The target was the PHD finger protein ALFIN-LIKE from Mesangiospermae, possibly a single domain of it.

Target sequence: MDGGAPYNPRTVEEVFRDFKGRRAGLIKALTTDVEEFYQQCDPEKENLCLYGFPSEQWEVNLPAEEVPPELPEPALGINFARDGMQEKDWLSLVAVHSDVWLLSVAFYFGARFGFDKTDSEGLGMIFNSLSLI

Starting nanobody, numbered sequentially along its chain: QVQLAESGGGLVQPGGSLRLSCSASGGSFNRYIMGWYRQAPGKQRELVASIGSSRSGKTNYADSVKGRFTISRDNVEKRVYLEMNNLKPEDTAVYYCNAYVIVPDYWGQGTQVTVSS

Backbone model:
Amino acid sequence: MDGGAPYNPRTVEEVFRDFKGRRAGLIKALTTDVEEFYQQCDPEKENLCLYGFPSEQWEVNLPAEEVPPELPEPALGINFARDGMQEKDWLSLVAVHSDVWLLSVAFYFGARFGFDKTDSEGLGMIFNSLSLI
Amino acid sequence: QVQLAESGGGLVQPGGSLRLSCSASGGSFNRYIMGWYRQAPGKQRELVASIGSSRSGKTNYADSVKGRFTISRDNVEKRVYLEMNNLKPEDTAVYYCNAYVIVPDYWGQGTQVTVSS
């Protein structure tokens, strides 16, 4: 595995490990850290997104810069919707959008790292069985 | 684009200490989650420690290094550190600095740490 090169090929196992780490971070935001997550999603601030990272961390931040166009934004405007519904319904909404984003990141890496059709289909089935909801 | 450069690796006896440093250039350093990973020969790269952006500062450690390693960041100098204490032969690996900007992720070239008597 080469360091310092953002376009280096990655194996199926590495993409899956990346996925699991980001998923674990998102689960923390929606469960054990939910009070902190809720408070950071201030409706008075600009458009905020929830991100998960391979290190099992989460962050609420402005939309990422220089995002490839084939990736959807994660949970856009979650802070604007926060106070317009019950907390549990809001968390479910965030979870659904975060699942979509999580899968998109994994498939983006698969496409850029030259996964063949069989690899991509297998990953898709495994990832779909690991939904955040 | 983000470029990362590690330093501070070397040969040390068991029970010894090392301090790894990673300098970052390019991009918005304060928005990155920074991390240290390691890879021993024939093994997969594994997370050692990570530290959240300047907004969060939260740290995370692999169970095998908790209490022995400390990650920190200097947002003025755009550096990340890994203080490694009570080193064991099992800590022998190439250590990589990583910056998480969502996609794409950035990696350094690695610095060798060898713990041997």

All structures and binding outcomes described here were computed predictions, and none was measured.

In the first round, I33L appeared inconsequential for predicted binding. Leucine at this CDR1 position rested against the target's Phe53, Gln57 and Glu59, just as isoleucine had. The two side chains are equal in size and similarly hydrophobic, so the surface seemed indifferent to where the chain branched. The starting design remained the template.

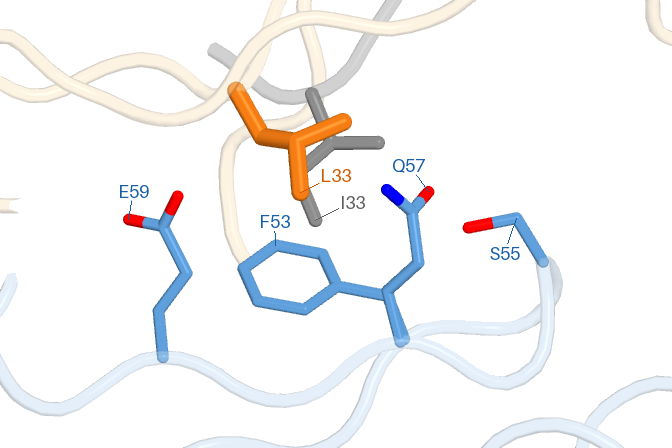
I33L beside target Phe53, Ser55, Gln57 and Glu59, with the old side chain in gray, the new one in orange and the target's residues in blue. These views use one predicted model apiece and draw its polar contacts as dashes; some don't hold up in repeat predictions, and the text doesn't count them.

For S50F/S53Y/Y100D, the prediction was binding greatly weakened relative to the template. In the binder's CDR2, Ser50 had hydrogen-bonded to target Gln57 and Ser53 to target Glu59, while Tyr100 in CDR3 had covered the target's Phe53, Pro54 and Ser55. The variant could not be placed reliably on the target. Aromatic rings may have crowded the space the serines occupied, but no single substitution could be blamed, and all were dropped.

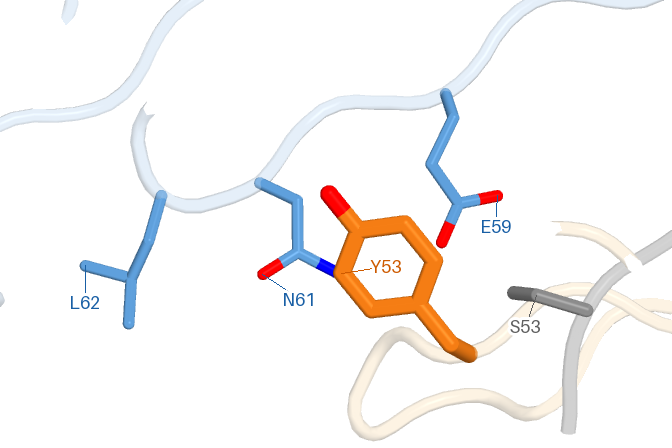
S53Y with target Glu59, Asn61 and Leu62.

With D105T, the template was predicted to be outperformed as a binder. Asp105 in CDR3 had formed a salt bridge with target Arg22, but it also lay near the like charge of target Asp18. Threonine gave up both interactions and made a backbone-to-backbone hydrogen bond with target Tyr7. A neutral residue probably suited this patch of mixed charge better, and D105T entered the template.

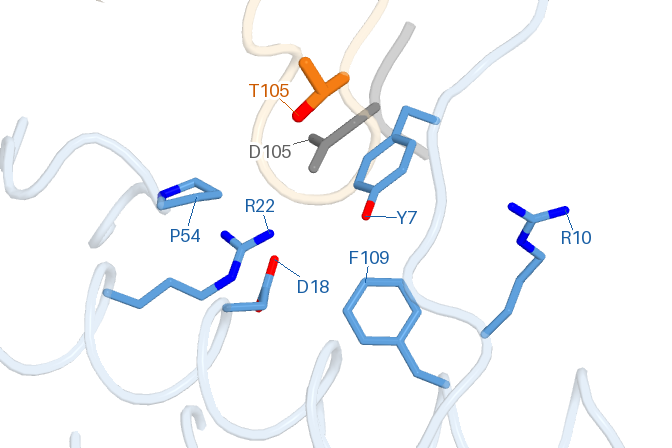
D105T among target Tyr7, Asp18 and Arg22.

V101K appeared detrimental to modelled binding. Val101 in CDR3 had no consistent partner, whereas lysine formed a salt bridge with target Glu66 and a hydrogen bond to the backbone of target Glu65. Elsewhere, binder Arg55 lost touch with target Asn61, and binder Val103 with target Val105. The contacts did not clearly explain the decline, and the template kept its valine.

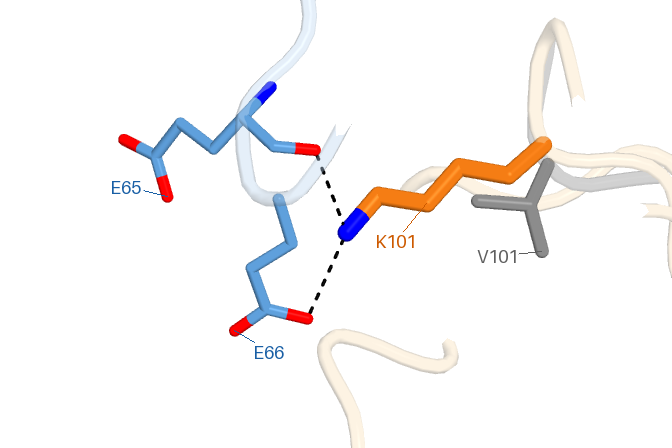
V101K beside target Glu65 and Glu66.

The computed call on P104G was improved binding. Pro104 in CDR3 had only grazed the target's Pro6, Tyr7 and Asn8, while glycine formed a backbone hydrogen bond with Asn8. Replacing proline frees a backbone amide and relaxes the chain, which may have helped the loop settle against the target's N-terminal segment. The substitution was carried forward.

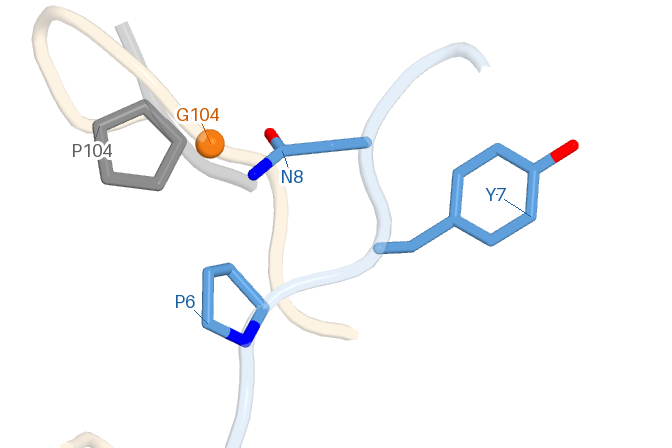
P104G next to target Pro6, Tyr7 and Asn8.

Set against R31Q/G52R/I102L, the template was expected to remain the better binder. In CDR1, Gln31 kept arginine's contacts with target Asn61 and Leu62 but lost target Ala64. In CDR2, Arg52 added salt bridges to target Glu36 and Glu59, although binder Lys58 lost its bridge to target Asp33. In CDR3, Leu102 kept the backbone bond to target Arg22 but left target Phe53 for Ala64 and Trp101. The new charge pairs did not make up for whatever the combination cost, and it was set aside.

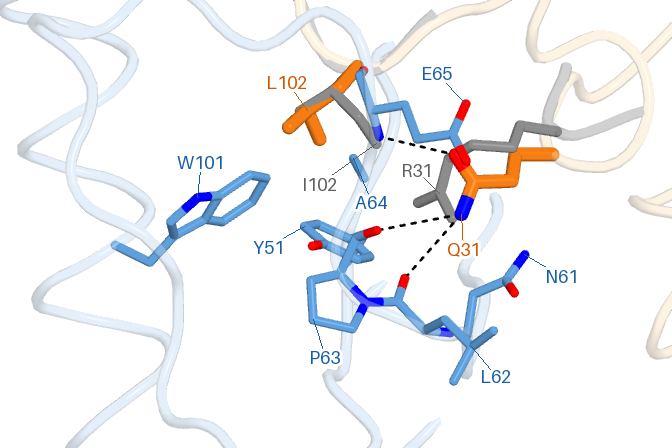
I102L and R31Q with target Tyr51, Asn61, Leu62, Ala64 and Trp101.

I33V/S53E/Y100E appeared beneficial to predicted binding and became the template. The binder's Val33 still touched target Phe53 and Gln57. Its Glu53 gave up serine's hydrogen bonds to target Glu59 and placed a like charge nearby, which looked unfavorable. Glu100, however, lay against target Phe53, Pro54 and Ser55 and hydrogen-bonded to both the side chain and backbone of Ser55. Binder Leu47 and Ser50 also gained contacts with that serine. A closer fit around it was a plausible source of the gain, though this round could not separate the substitutions.

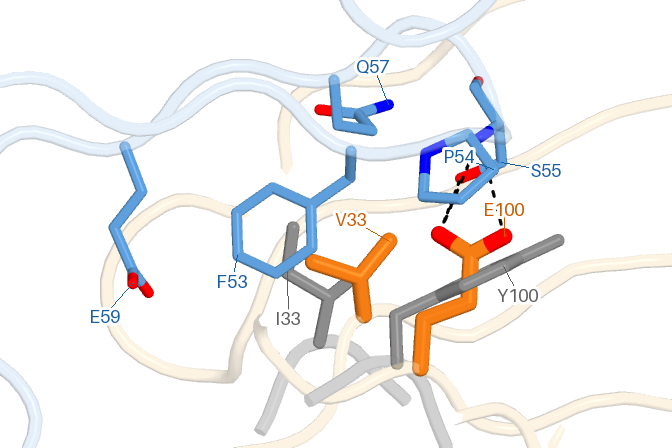
Y100E and I33V against target Phe53, Pro54, Ser55, Gln57 and Glu59.

For S50R/E53T/Y106A, modelled binding fell far below that of the template, and the nanobody shifted on the target. Binder Thr53 restored hydrogen bonds to target Glu59, but Arg50 lost serine's bonds to target Gln57 and the Ser55 backbone. Ala106 in CDR3 no longer reached target Ala5 and Pro6, where tyrosine had rested, and framework Leu47 came away from target Ser55 and Glu56. Bulk at position 50 and the missing ring could both have contributed. None of these changes was kept.

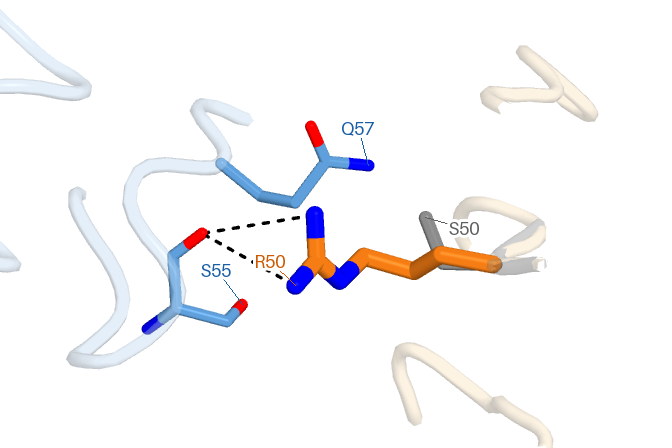
S50R near target Ser55 and Gln57, with the old binder laid onto the new pose.

Faced with E100I, the template was predicted to be the better binder by a wide margin, and it was retained. Isoleucine still touched target Pro54 and Ser55, but it lost target Phe53 and could not make glutamate's hydrogen bonds to Ser55. Because this substitution came alone, it showed how much the template depended on Glu100, most likely for its polar contacts with that serine.

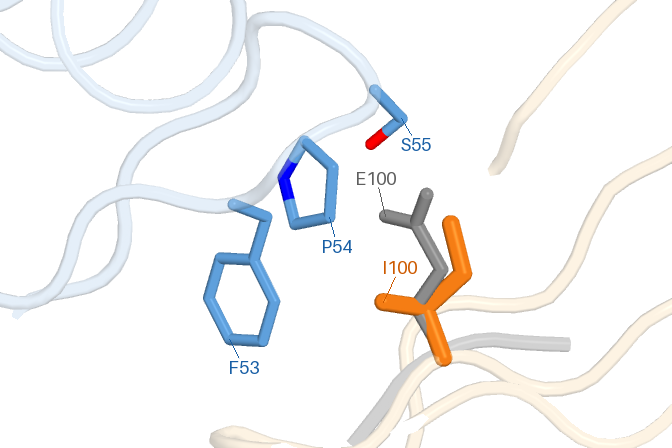
E100I facing target Phe53, Pro54 and Ser55.

G52T appeared to harm computed binding and was not adopted. The binder's glycine had scarcely reached target Gln57, and threonine packed against it, but nearby Ser50 of the binder lost its packing with target Ser55. A side chain here may have nudged CDR2 out of its preferred position, which would also fit the decline in the earlier variant containing Arg52.

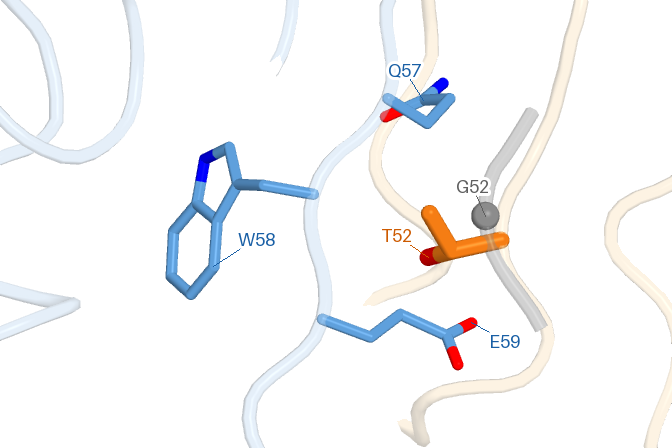
G52T beside target Gln57, Trp58 and Glu59.

The prediction for S50N was weaker binding, so the template stood. Asparagine still hydrogen-bonded to target Ser55 and Gln57, but the backbone-mediated bonds that serine had made with them disappeared. Framework Leu47 again lost target Ser55 and Glu56, and framework Asn60 lost its bond to target Lys28. Even a modestly larger polar residue seemed to hold the surfaces apart.

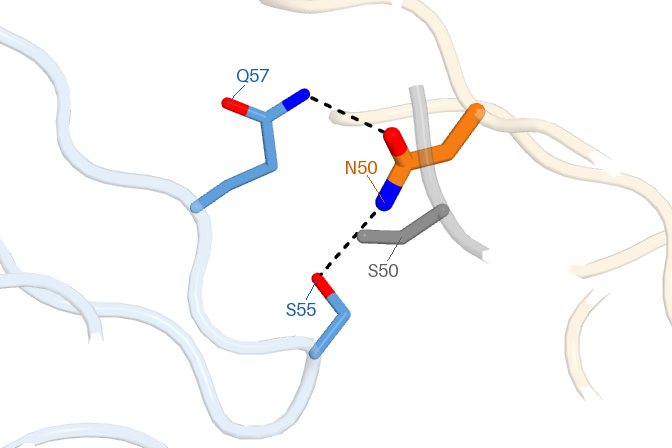
S50N with target Ser55 and Gln57.

Against G52L/E100Q/V101N, the template was expected to be much the stronger binder. No dependable pose emerged for the variant, so its contacts could not be read. In the binder, it put bulk at Gly52, removed the charge from Glu100 beside target Ser55, and made Val101 polar where it had brushed target Phe53. The first two positions had already proved sensitive, but the loss could not be apportioned, and the set was discarded.

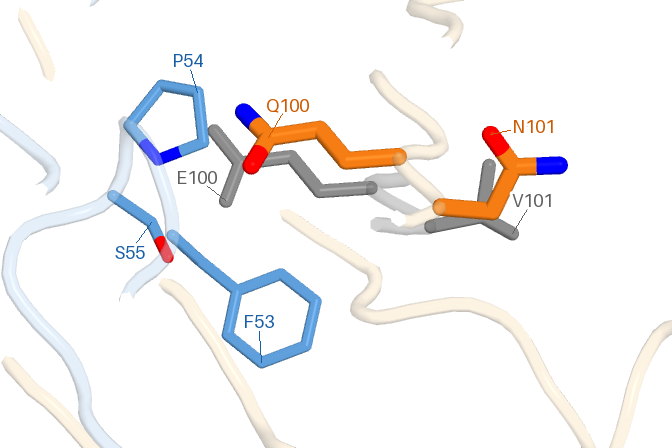
E100Q and V101N near target Phe53, Pro54 and Ser55.

V103L appeared to make little difference to predicted binding. Valine in CDR3 had touched target Pro68 and Phe109, and leucine extended that contact to the target's Leu71, Val105 and Tyr108. Meanwhile, binder Gly104 lost its hydrogen bond to target Asn8. The broader hydrophobic contact may have been offset by that loss, and valine stayed in the template.

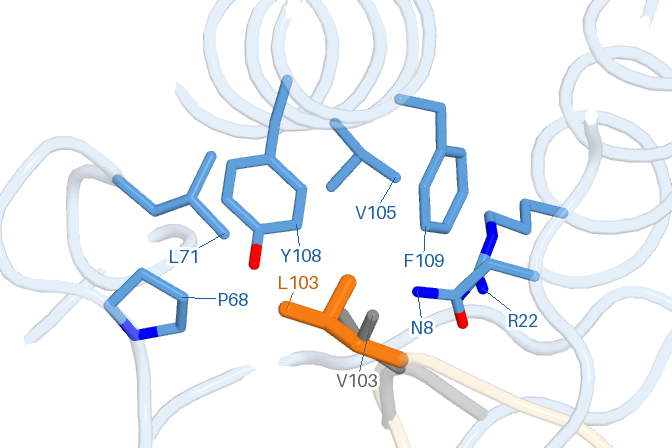
V103L among target Pro68, Leu71, Val105, Tyr108 and Phe109.

For E53R/V101K, the computed call was stronger binding, and both substitutions joined the template. The binder's Arg53 replaced the like-charge pairing with target Glu59 by salt bridges to Glu59 and Glu66, and it also lay against target Phe53. Binder Lys101 and Ile102 gained contact with Glu66, although Gly104 lost its bond to target Asn8. Since V101K alone had lowered predicted binding in an earlier template, removing the repulsion at position 53 was the likelier cause, but that change was not isolated.

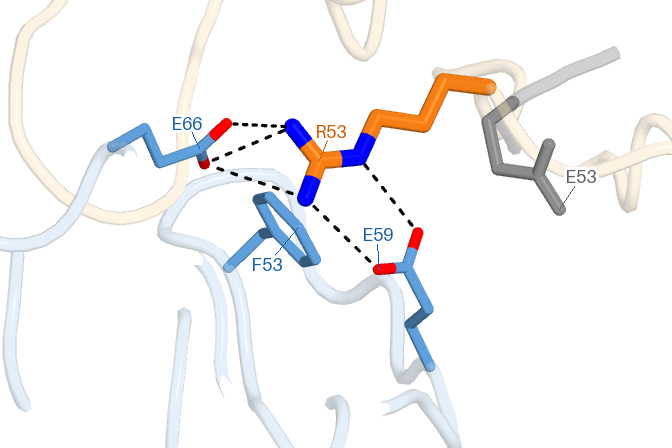
E53R with target Phe53, Glu59 and Glu66.

With V33R/K58S/E100F, the template was predicted to stay far ahead, and it was left unchanged. The binder's Arg33 gained a salt bridge to target Glu59 but lost target Gln57. Ser58 in CDR2 gave up lysine's bridges to target Asp33 and Glu36, along with its packing on target Trp58. Phe100 touched target Phe53 and Ser55 without glutamate's hydrogen bonds. That loss echoed E100I, although the other substitutions may have done comparable damage.

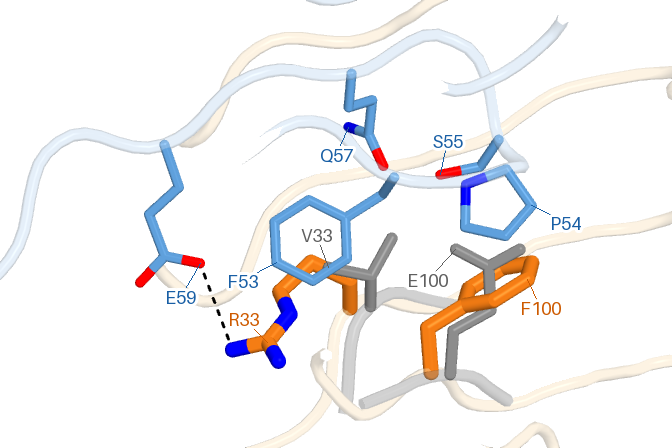
E100F and V33R against target Phe53, Pro54, Ser55, Gln57 and Glu59.

S50N, tried on the updated template, appeared detrimental to modelled binding and was rejected again. This time asparagine kept hydrogen bonds to target Gln57 and the Ser55 backbone, yet binder Leu47 once more left target Ser55 and Glu56, and binder Asn60 lost its bond to Glu56. The repeated loss of framework contacts suggested that serine's small size mattered as much as its polarity.

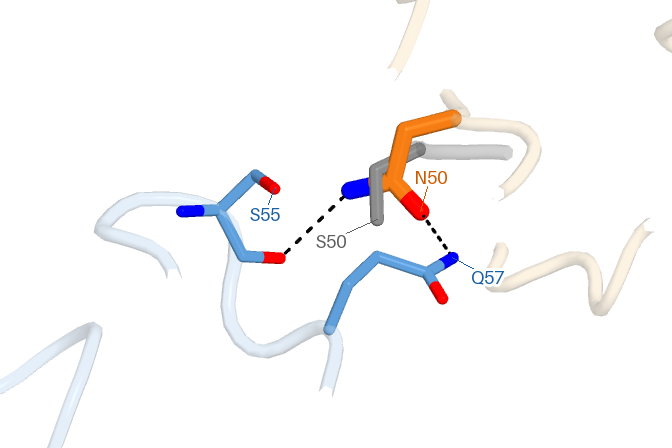
S50N beside target Ser55 and Gln57.

For R53Q, predicted binding was essentially unchanged, and the template kept arginine. Glutamine traded the salt bridges with target Glu59 and Glu66 for a backbone hydrogen bond to Glu59 and a hydrogen bond to target Asn61. Binder Lys58 switched from target Asp33 and Glu36 to Glu59. A positive charge at position 53 therefore seemed dispensable, and the earlier gain may have come mainly from removing a negative one.

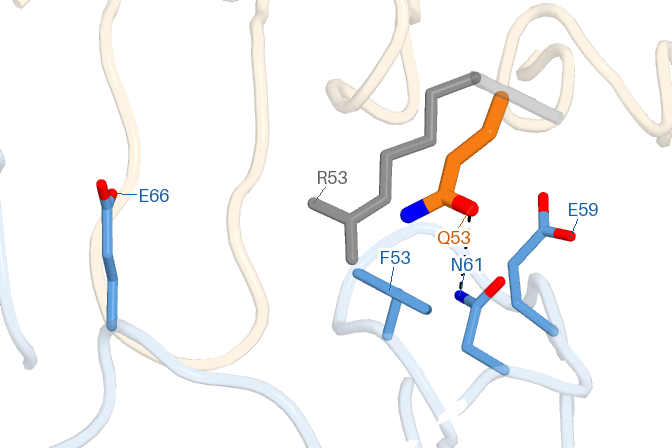
R53Q among target Phe53, Glu59, Asn61 and Glu66.

The best design overall carried I33V/S53R/Y100E/V101K/P104G/D105T. It was predicted to bind far better than the starting nanobody, with a confidently modelled interface.

Final sequence: QVQLAESGGGLVQPGGSLRLSCSASGGSFNRYVMGWYRQAPGKQRELVASIGRSRSGKTNYADSVKGRFTISRDNVEKRVYLEMNNLKPEDTAVYYCNAEKIVGTYWGQGTQVTVSS

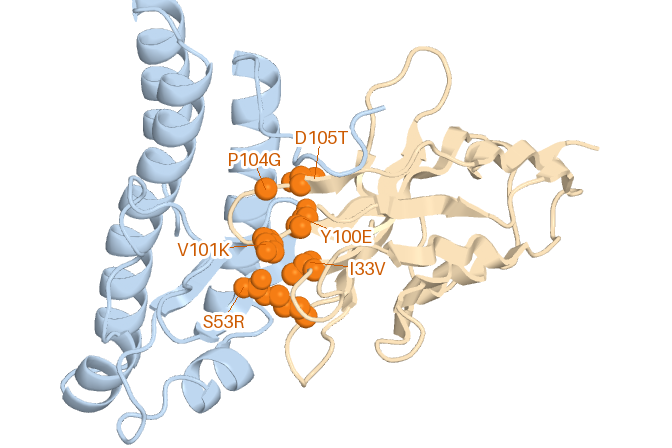
The whole final complex, with the target in pale blue, the binder in pale orange and the side chains that differ from the start as orange spheres.

Taken together, the predictions favored a close, polar fit around the target's Phe53 to Gln57. Binder Glu100 and a small Ser50 supplied the hydrogen bonds there, flanked by framework Leu47 and a modest aliphatic residue at position 33, with glycine preferred at position 52. Toward the target's acidic Glu59 and Glu66, arginine and glutamine served equally at binder position 53, while Lys101 was accepted only alongside E53R. Binder Lys58 paired with target Asp33 and Glu36, though its contribution was never tested alone.

Further along CDR3, the favored design placed Ile102 against the target's Tyr51, Phe53, Val67 and Trp101, and either valine or leucine suited position 103 beside target Pro68 and Phe109. A flexible Gly104 and a neutral Thr105 each improved predicted binding next to the target's N-terminal segment, where binder Tyr106 and Trp107 also rested. The predictions argued against enlarging binder positions 50 or 52, replacing Glu100 with a hydrophobic residue, keeping aspartate at position 105, or assuming that an added salt bridge would be an improvement.